# Fitting a nanobody to a dynein light chain

How can one binder satisfy a surface that mixes charged and greasy side chains? On this dynein light chain from pineapple (Ananas comosus), glutamates lie near cysteines and alanines, so a nanobody must cover nonpolar surface without burying unpaired charges. All structures and binding effects here are computed, and none is measured.

Target sequence: MAEGAAASVARLRVSDNNRKKPAAKITLKSADMAEEMREEVFCCARAAFDGHAMEKDVAEYIKKEFDRNHGPTWHCIVGGNFGSFVTHETNHFIYFYIESKAGLLFKSG

Starting nanobody: DVQLQESGGGLVQAGGSLRLSCAASGSLDSLIYVGWWRQAPGKEREFVARIGRDGKIRLADSVKGRFTISIDSAENTLALQMNRLKPEDTAVYYCFALGYSAYWGQGTQVTVSS

Co-folded model of the target and the binder:
């Protein structure tokens, strides 16, 4: 049996075994992006929607976060219905839904 | 709120070894993984290694066979053992935790001289 602390990140504990409400549902639609960065996008998007009501503010939050953590220049669009076609740097593109909203994040420039 | 603090960086000659440590305060909602990223001068942050909630380890191809990620149970810290260091490993190394939110440490400088 596992002894707890050996392979555990227990000092970085999840708040408890019962999390807050389930996180917003994310559906990946298309990506040219490494798995670790995709997971970061999803966490960032959830935080953005939790903290901001307007889609413009959500998009700005996500874009600024990625510029800060991964360097400029990122672009982000959030909305209900839109078509898009963009040129992006290799490995720096993701298109996803969070609940009923579409999110597009990519690096170009 | 979570704070991450790295230590163990420094100057080392090529072929040498360093061990980085990361201590955390606070707790994470819904942990996915903890790990390390690095940023070399003039470059973007690059994934280095992670340990997931299930204990599964993943390393970037560029460090496989040279770096080992582990939990130091005696110190209750995340560790990155870096062996056979190359000048290309020179970077600021960031401790990183991903759960409901993403948390970054302040970074520790690792410099590998030829």
């Amino acid at each position: 049996m596992a002894e707890g602390a050996a392979a555990s990140v227990a000092r970085l504990r999840v708040s408890d075994n019962n999390r807050k409400k389930p996180a917003a549902k994310i559906t990946l639609k298309s990506a040219d992006m490494a798995e670790e960065m995709r997971e970061e996008v999803f966490c960032c998007a959830r935080a953005a929607f939790d903290g901001h009501a307007m889609e413009k503010d959500v998009a700005e939050y996500i874009k600024k976060e990625f510029d800060r953590n991964h360097g400029p220049t990122w672009h982000c669009i959030v909305g209900g219905n839109f078509g898009s076609f963009v040129t992006h740097e290799t490995n720096h593109f993701i298109y996803f839904y969070i609940e009923s909203k579409a999110g597009l994040l990519f690096k170009s420039g | 709120d979570v704070q991450l603090q790295e230590s163990g960086g420094g100057l080392v000659q090529a072929g040498g070894s360093l061990r980085l440590s990361c201590a955390a305060s606070g707790s994470l909602d819904s942990l996915i993984y903890v790990g390390w990223w690095r940023q070399a001068p003039g470059k973007e942050r690059e994934f280095v290694a992670r340990i997931g909630r299930d204990g599964k380890i993943r390393l970037a191809d560029s460090v496989k066979g040279r770096f080992t990620i582990s939990i130091d149970s005696a110190e209750n810290t995340l560790a990155l053992q870096m062996n056979r260091l190359k000048p290309e490993d020179t970077a600021v190394y960031y401790c990183f935790a991903l759960g409901y939110s993403a948390y970054w440490g302040q970074g520790t400088q690792v410099t590998v001289s030829s």

Numbering runs sequentially along each chain rather than following an antibody scheme. Each candidate is built from the current lead and compared with it. Substituted residues belong to the binder, and the residues they contact belong to the target.

## CDR3 and the helix carrying Cys43

Q: Tyr100 hydrogen-bonds to Asp50, while Ser101 has no steady contact. What happens on changing tyrosine 100 to valine and serine 101 to proline?

A: The pair is predicted to stabilize the complex greatly and becomes the lead. Val100 packs against Cys43, Arg46 and Ala47, and Pro101 grazes Ala47 and Tyr61. Nonpolar packing and a stiffer loop may together outweigh the lost hydrogen bond.

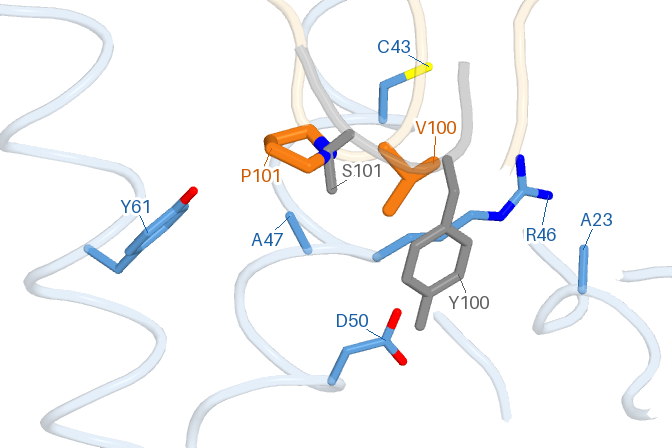
Tyrosine 100 to valine and serine 101 to proline near Cys43, Arg46, Ala47 and Asp50, with old side chains gray, new ones orange and target residues blue. Here and below, any dashes link polar atoms that lie close in one sampled model; the discussion ignores those that don't recur across predictions.

## CDR1, CDR2 and the surrounding interface

Q: Asp29 brushes Ser15. How does aspartate 29 to glutamate fare?

A: It is predicted to destabilize the complex. Glu29 finds no steady partner, though so faint a lost contact explains little.

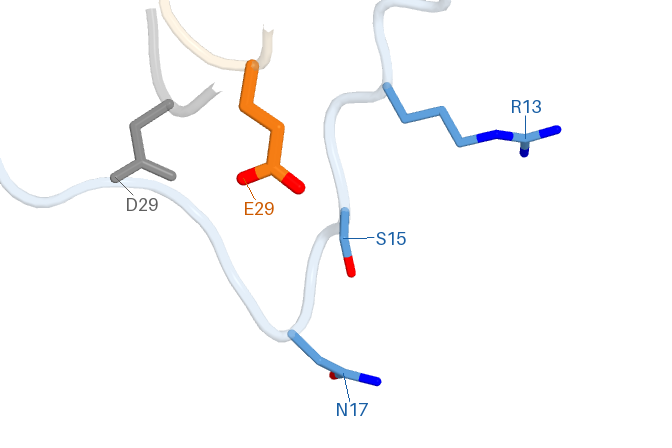
Aspartate 29 to glutamate near Arg13, Ser15 and Asn17.

Q: Arg50 forms salt bridges with Glu36 and Glu39, and Arg53 grazes Ala6 and Val14. What about arginine 50 to lysine with arginine 53 to phenylalanine?

A: This candidate is predicted to stabilize the complex and takes the lead. Lys50 keeps both bridges and adds packing on Glu36, while Phe53 lightly touches Val14. Better fit or less charge beside nonpolar residues could be responsible.

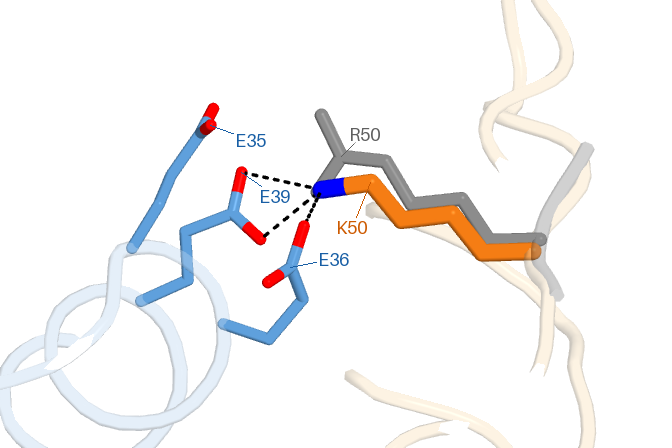
Arginine 50 to lysine beside Glu35, Glu36 and Glu39.

Q: Ser27 skims Arg13, and Val34 rests on Val9. What follows from serine 27 to tyrosine and valine 34 to isoleucine?

A: Predicted stability is about the same, so the lead stays. Tyr27 packs on Arg13 and Ile34 on Ala6, apparently an even trade.

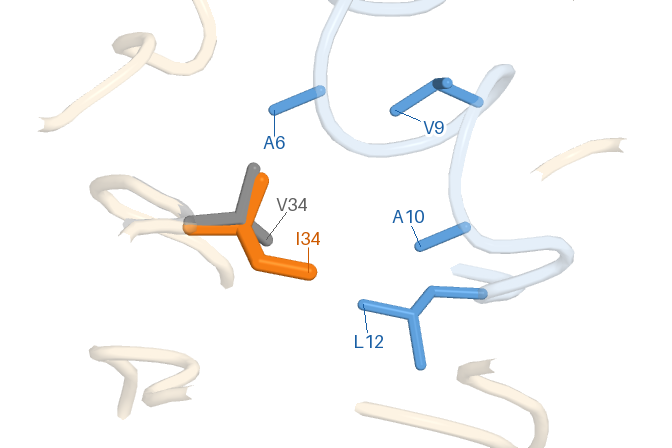
Valine 34 to isoleucine near Ala6, Val9 and Leu12.

Q: Val34 contacts Val9, and Val100 sits against Cys43, Arg46 and Ala47. What do valine 34 to phenylalanine and valine 100 to aspartate do?

A: Together they are predicted to destabilize the complex. Phe34 reaches Leu12, but Asp100 only grazes its three neighbours, and other binder contacts with Leu12 and Arg13 disappear. A carboxylate probably suits this patch poorly, although the ring may share the blame.

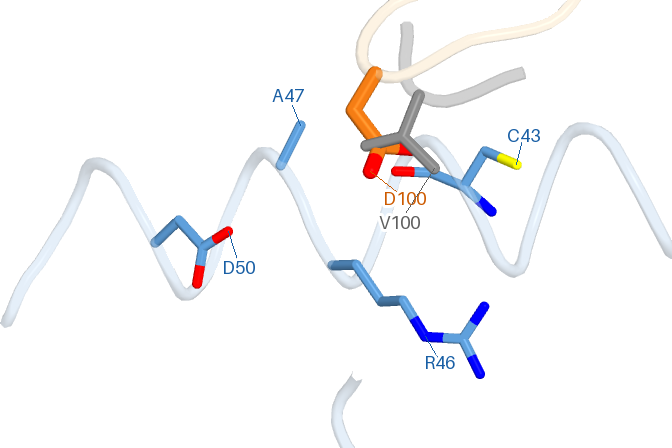
Valine 100 to aspartate near Cys43, Arg46, Ala47 and Asp50.

Q: Ser30 brushes Val14, and Leu31 packs on Leu12. How does the complex respond to serine 30 to leucine and leucine 31 to arginine?

A: The prediction is destabilization, with a shifted pose. Leu30 skims Leu12 and Asp16, while Arg31 holds no steady contact. Replacing a leucine-to-leucine contact with a charge is a plausible cost.

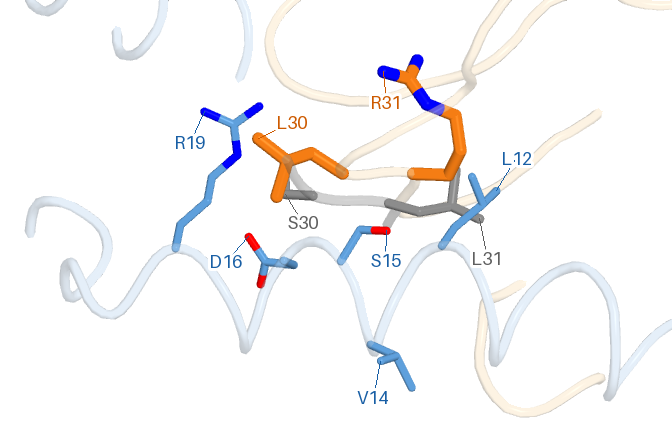
Serine 30 to leucine and leucine 31 to arginine near Leu12, Val14 and Asp16.

Q: Ile32 just reaches Cys43, and Lys50 bridges Glu36 and Glu39. What comes of isoleucine 32 to tyrosine and lysine 50 to arginine?

A: They are predicted to destabilize the complex severely, and no reliable binding arrangement emerges. Arginine made those bridges in earlier designs, so the bulky tyrosine is the likelier cause, though it is not tested alone.

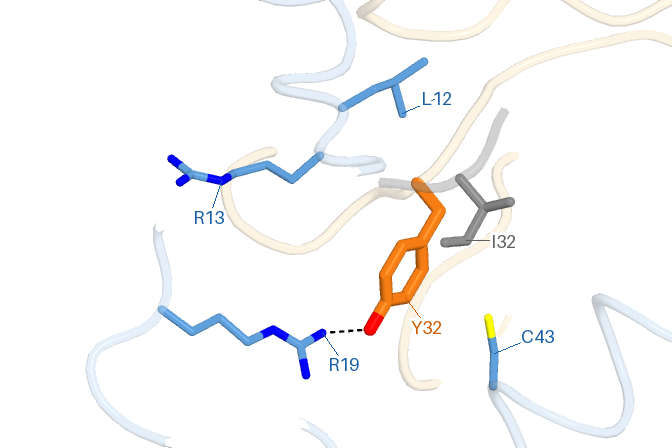
Isoleucine 32 to tyrosine near Leu12, Arg13, Arg19 and Cys43.

Q: Gly26 makes a backbone hydrogen bond with Arg13, and Asp29 grazes Val14, Ser15 and Asn18. What about glycine 26 to proline with aspartate 29 to glutamate?

A: This pair is predicted to destabilize the complex. The pose moves, and Glu29 gains a salt bridge to Arg13, but Pro26 has no steady contact. Proline lacks a backbone NH and restricts the chain, which may disrupt the pairing with the target's loop.

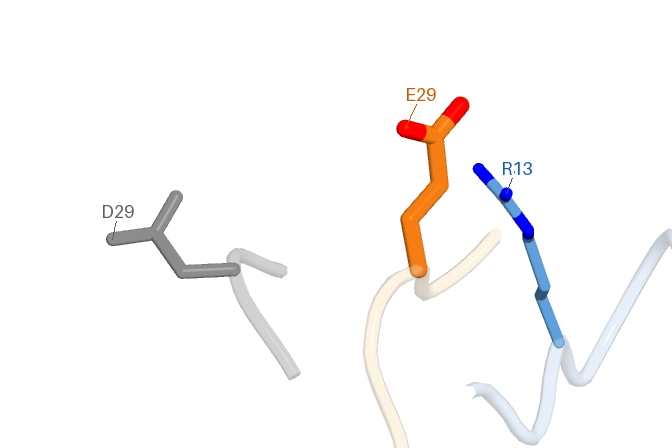
Aspartate 29 to glutamate beside Arg13, with the old binder laid onto the new pose.

## The CDR3 and CDR1 sides of the site

Q: Pro101 lightly touches Ala47 and Tyr61. How does proline 101 to valine fare?

A: It is predicted to destabilize the complex. Val101 brushes only Tyr61, and the binder's Val100 loses its packing on Cys43. This suggests that proline helps position its neighbour.

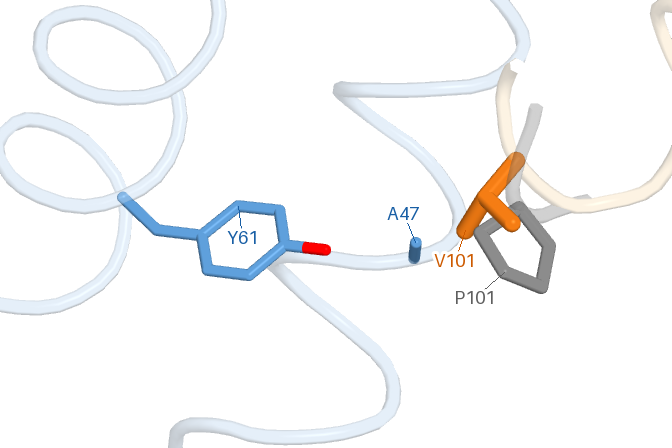
Proline 101 to valine near Ala47 and Tyr61.

Q: Asp29 skims Val14, Ser15 and Asn18. What does aspartate 29 to glutamate do alone in the current lead?

A: Predicted stability hardly changes, and the lead is retained. Glu29 still grazes Val14 and Ser15. The contacts do not explain why this substitution cost more in the earlier lead.

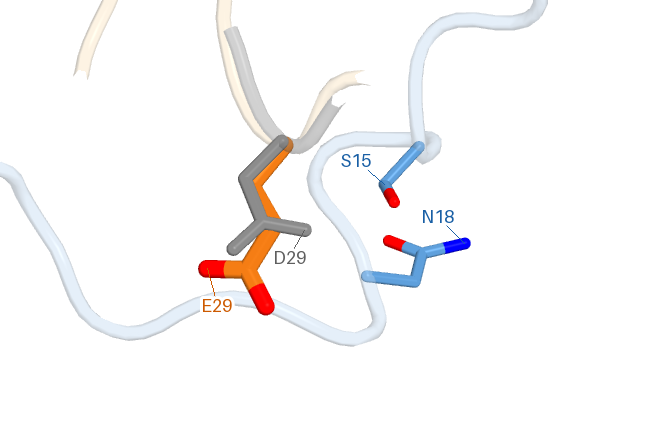
Aspartate 29 to glutamate near Ser15 and Asn18.

Q: Val34 lies on Val9, and Leu98 packs against Glu39, Glu40 and Cys43. What happens with valine 34 to leucine and leucine 98 to tryptophan?

A: The candidate is predicted to destabilize the complex greatly, and its placement becomes uncertain. Tryptophan may be too large against this helix, though Leu34 could contribute.

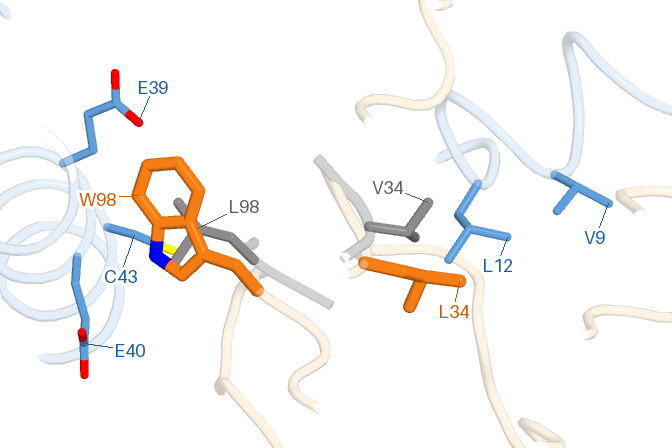
Valine 34 to leucine and leucine 98 to tryptophan near Val9, Glu39, Glu40 and Cys43.

Q: Gly99 grazes Cys43. What is the effect of glycine 99 to phenylalanine?

A: A large destabilization is predicted. Phe99 gains no real packing on Cys43, the pose shifts, and binder contacts with Leu12 and Arg13 are lost. The loop probably needs glycine's small size or backbone freedom.

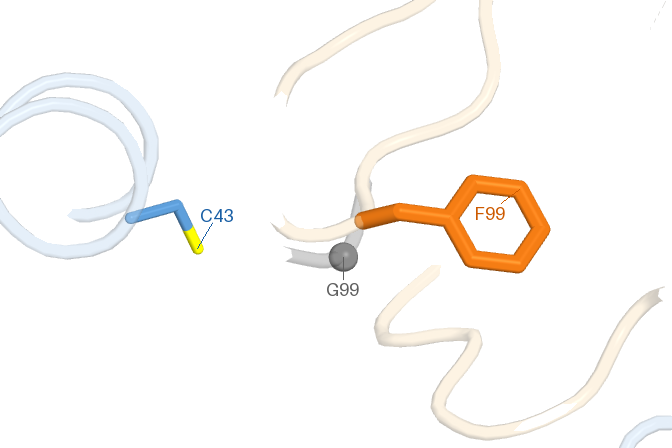
Glycine 99 to phenylalanine beside Cys43.

Q: Gly26 pairs with the Arg13 backbone, and Ser30 brushes Val14. What about glycine 26 to leucine and serine 30 to leucine?

A: Predicted stability is essentially unchanged, so neither is kept. In a shifted pose, Leu26 makes backbone hydrogen bonds with Arg13 and Ser15, while Leu30 bonds to Asp16 and packs on Arg46. These gains seem to offset contacts lost elsewhere.

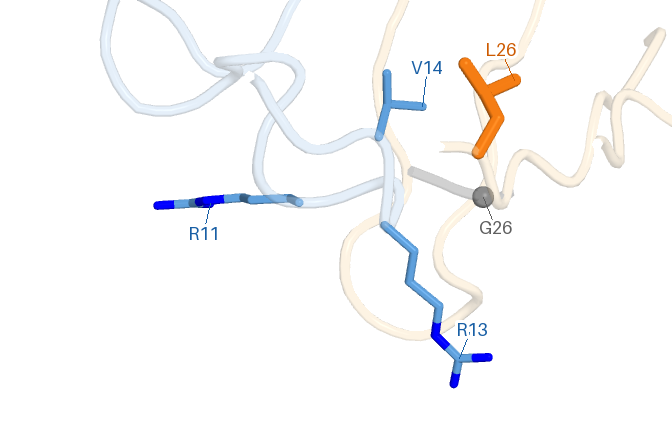
Glycine 26 to leucine near Arg11, Arg13 and Val14.

## The helix from Glu35 to Ala47 and the neighbouring loop

Q: Lys50 bridges Glu36 and Glu39, and Leu98 covers Glu39, Glu40 and Cys43. What follows from lysine 50 to arginine and leucine 98 to asparagine?

A: They are predicted to destabilize the complex sharply, leaving no dependable pose. Since arginine preserves the charge, losing leucine's nonpolar surface is the more plausible cause, but the two are not separated.

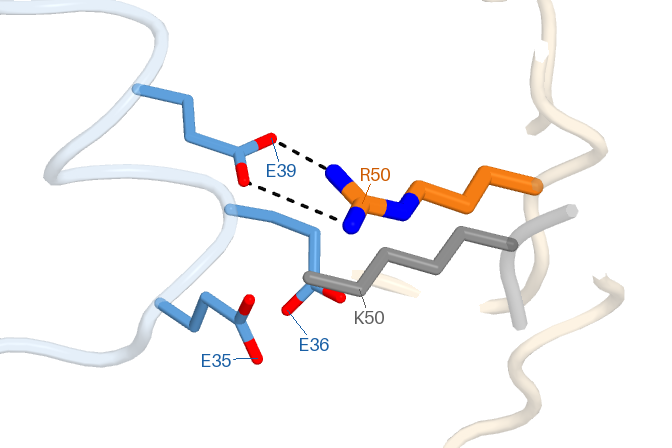
Lysine 50 to arginine near Glu35, Glu36 and Glu39.

Q: Ala102 has no steady contact. How does alanine 102 to proline fare?

A: It is predicted to stabilize the complex and becomes the lead. Pro102 packs on Glu40, Cys43 and Cys44. Its ring likely covers the cysteines while further stiffening CDR3.

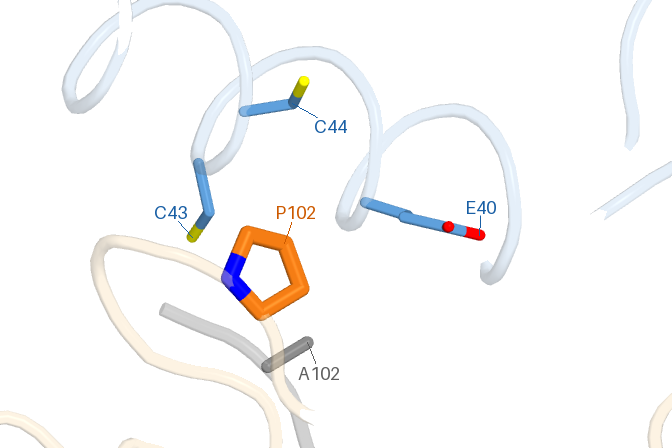
Alanine 102 to proline beside Glu40, Cys43 and Cys44.

Q: Lys50 pairs with Glu36 and Glu39, while Asp54 has no regular partner. What do lysine 50 to tyrosine and aspartate 54 to alanine do?

A: The pair is predicted to destabilize the complex greatly, and the binder cannot be placed with confidence. Tyrosine cannot form salt bridges, so the glutamates probably lose a needed countercharge, though Ala54 might also matter.

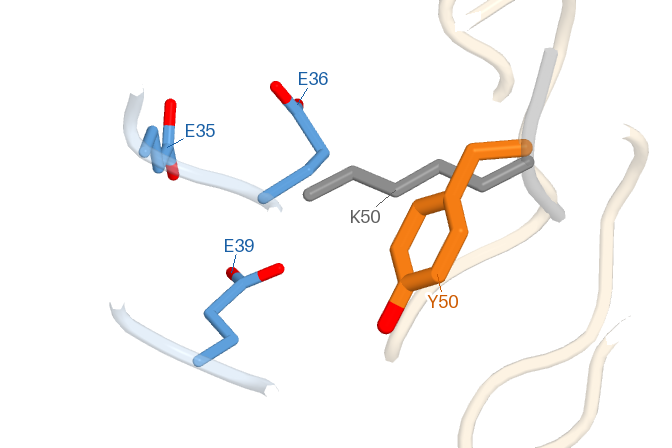
Lysine 50 to tyrosine near Glu35, Glu36 and Glu39, with the variant laid onto the earlier design's pose.

Q: Leu28 skims Leu12 and Val14, and Pro102 packs on Glu40, Cys43 and Cys44. What about leucine 28 to threonine and proline 102 to threonine?

A: These are predicted to destabilize the complex. Thr28 brushes Leu12 and Arg13, and Thr102 merely grazes Cys43. Losing the proline's packing is the likelier reason.

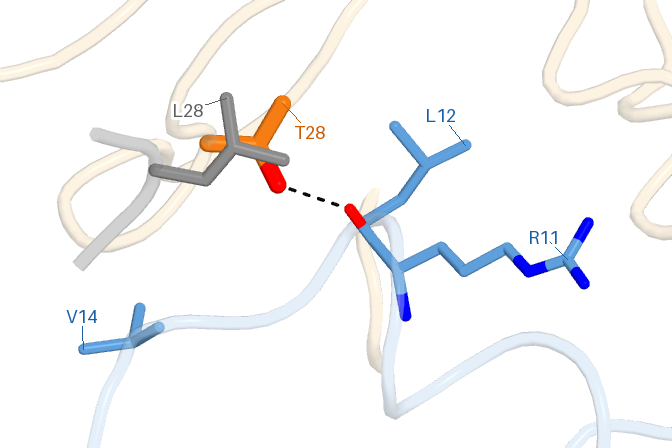
Leucine 28 to threonine near Arg11, Leu12 and Val14.

Q: Asp29 grazes Val14 and Asn18, and Pro101 now packs on Ala47. What comes of aspartate 29 to histidine and proline 101 to tryptophan?

A: A large destabilization is predicted. His29 hydrogen-bonds to Asn17 and Trp101 packs on Ala47 and Tyr61, but the binder's Val100 loses its packing on Cys43, Arg46 and Ala47. As with valine at 101, removing proline may unseat the neighbour.

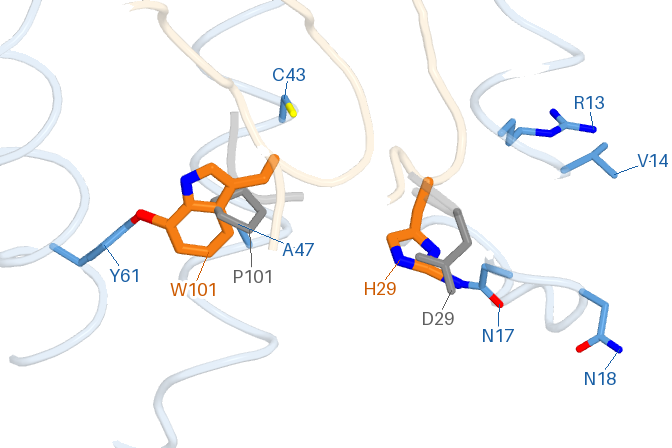
Aspartate 29 to histidine and proline 101 to tryptophan near Asn17, Cys43, Ala47 and Tyr61.

Q: Leu98 packs on Glu39 and Cys43, and Gly99 brushes Cys43. What happens with leucine 98 to phenylalanine and glycine 99 to arginine?

A: They are predicted to destabilize the complex severely, and no credible pose is found. Both add bulk beside Cys43, where room appears scarce.

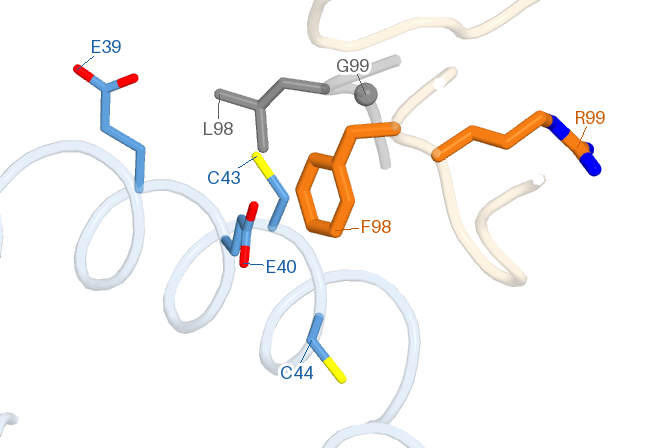
Leucine 98 to phenylalanine and glycine 99 to arginine near Glu39, Glu40, Cys43 and Cys44.

## The whole interface

The best design carries Lys50, Phe53, Val100, Pro101 and Pro102. It is predicted to form a far more stable complex than the starting nanobody, with a confidently modelled interface.

Final nanobody: DVQLQESGGGLVQAGGSLRLSCAASGSLDSLIYVGWWRQAPGKEREFVAKIGFDGKIRLADSVKGRFTISIDSAENTLALQMNRLKPEDTAVYYCFALGVPPYWGQGTQVTVSS

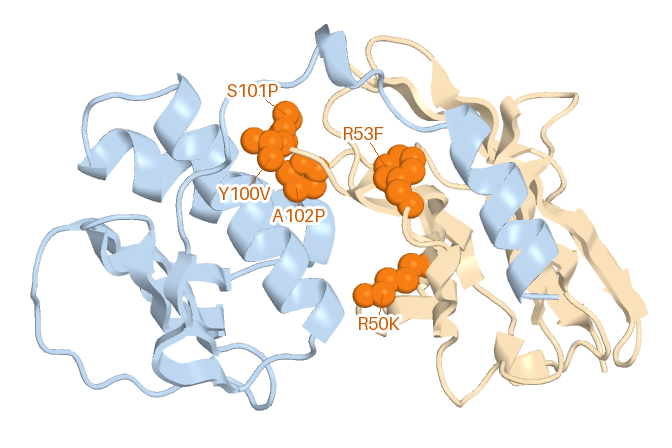
The final complex, with the target pale blue, the binder pale orange and side chains that differ from the start as orange spheres.

The predictions favor a compact, nonpolar CDR3 against the target's Cys43, Cys44 and Ala47: leucine at 98, glycine at 99, valine at 100 and prolines at 101 and 102. They also favor a positive charge at binder position 50, facing target Glu36 and Glu39, with the binder's Arg58 also pairing with Glu36.

In the final model, binder Ile51, Phe53 and Ile71 cover target Val9. Framework residues Trp37, Phe47 and Trp104 add packing around target Glu36, Glu40 and His70, though none is varied here.

The predictions disfavor an aromatic ring at binder position 99 and the loss of proline at 101. Paired substitutions suggest, less firmly, avoiding large rings or asparagine at 98, aspartate at 100 and a neutral residue at 50. No CDR1 substitution yields a predicted gain, even when it adds a salt bridge or hydrogen bond.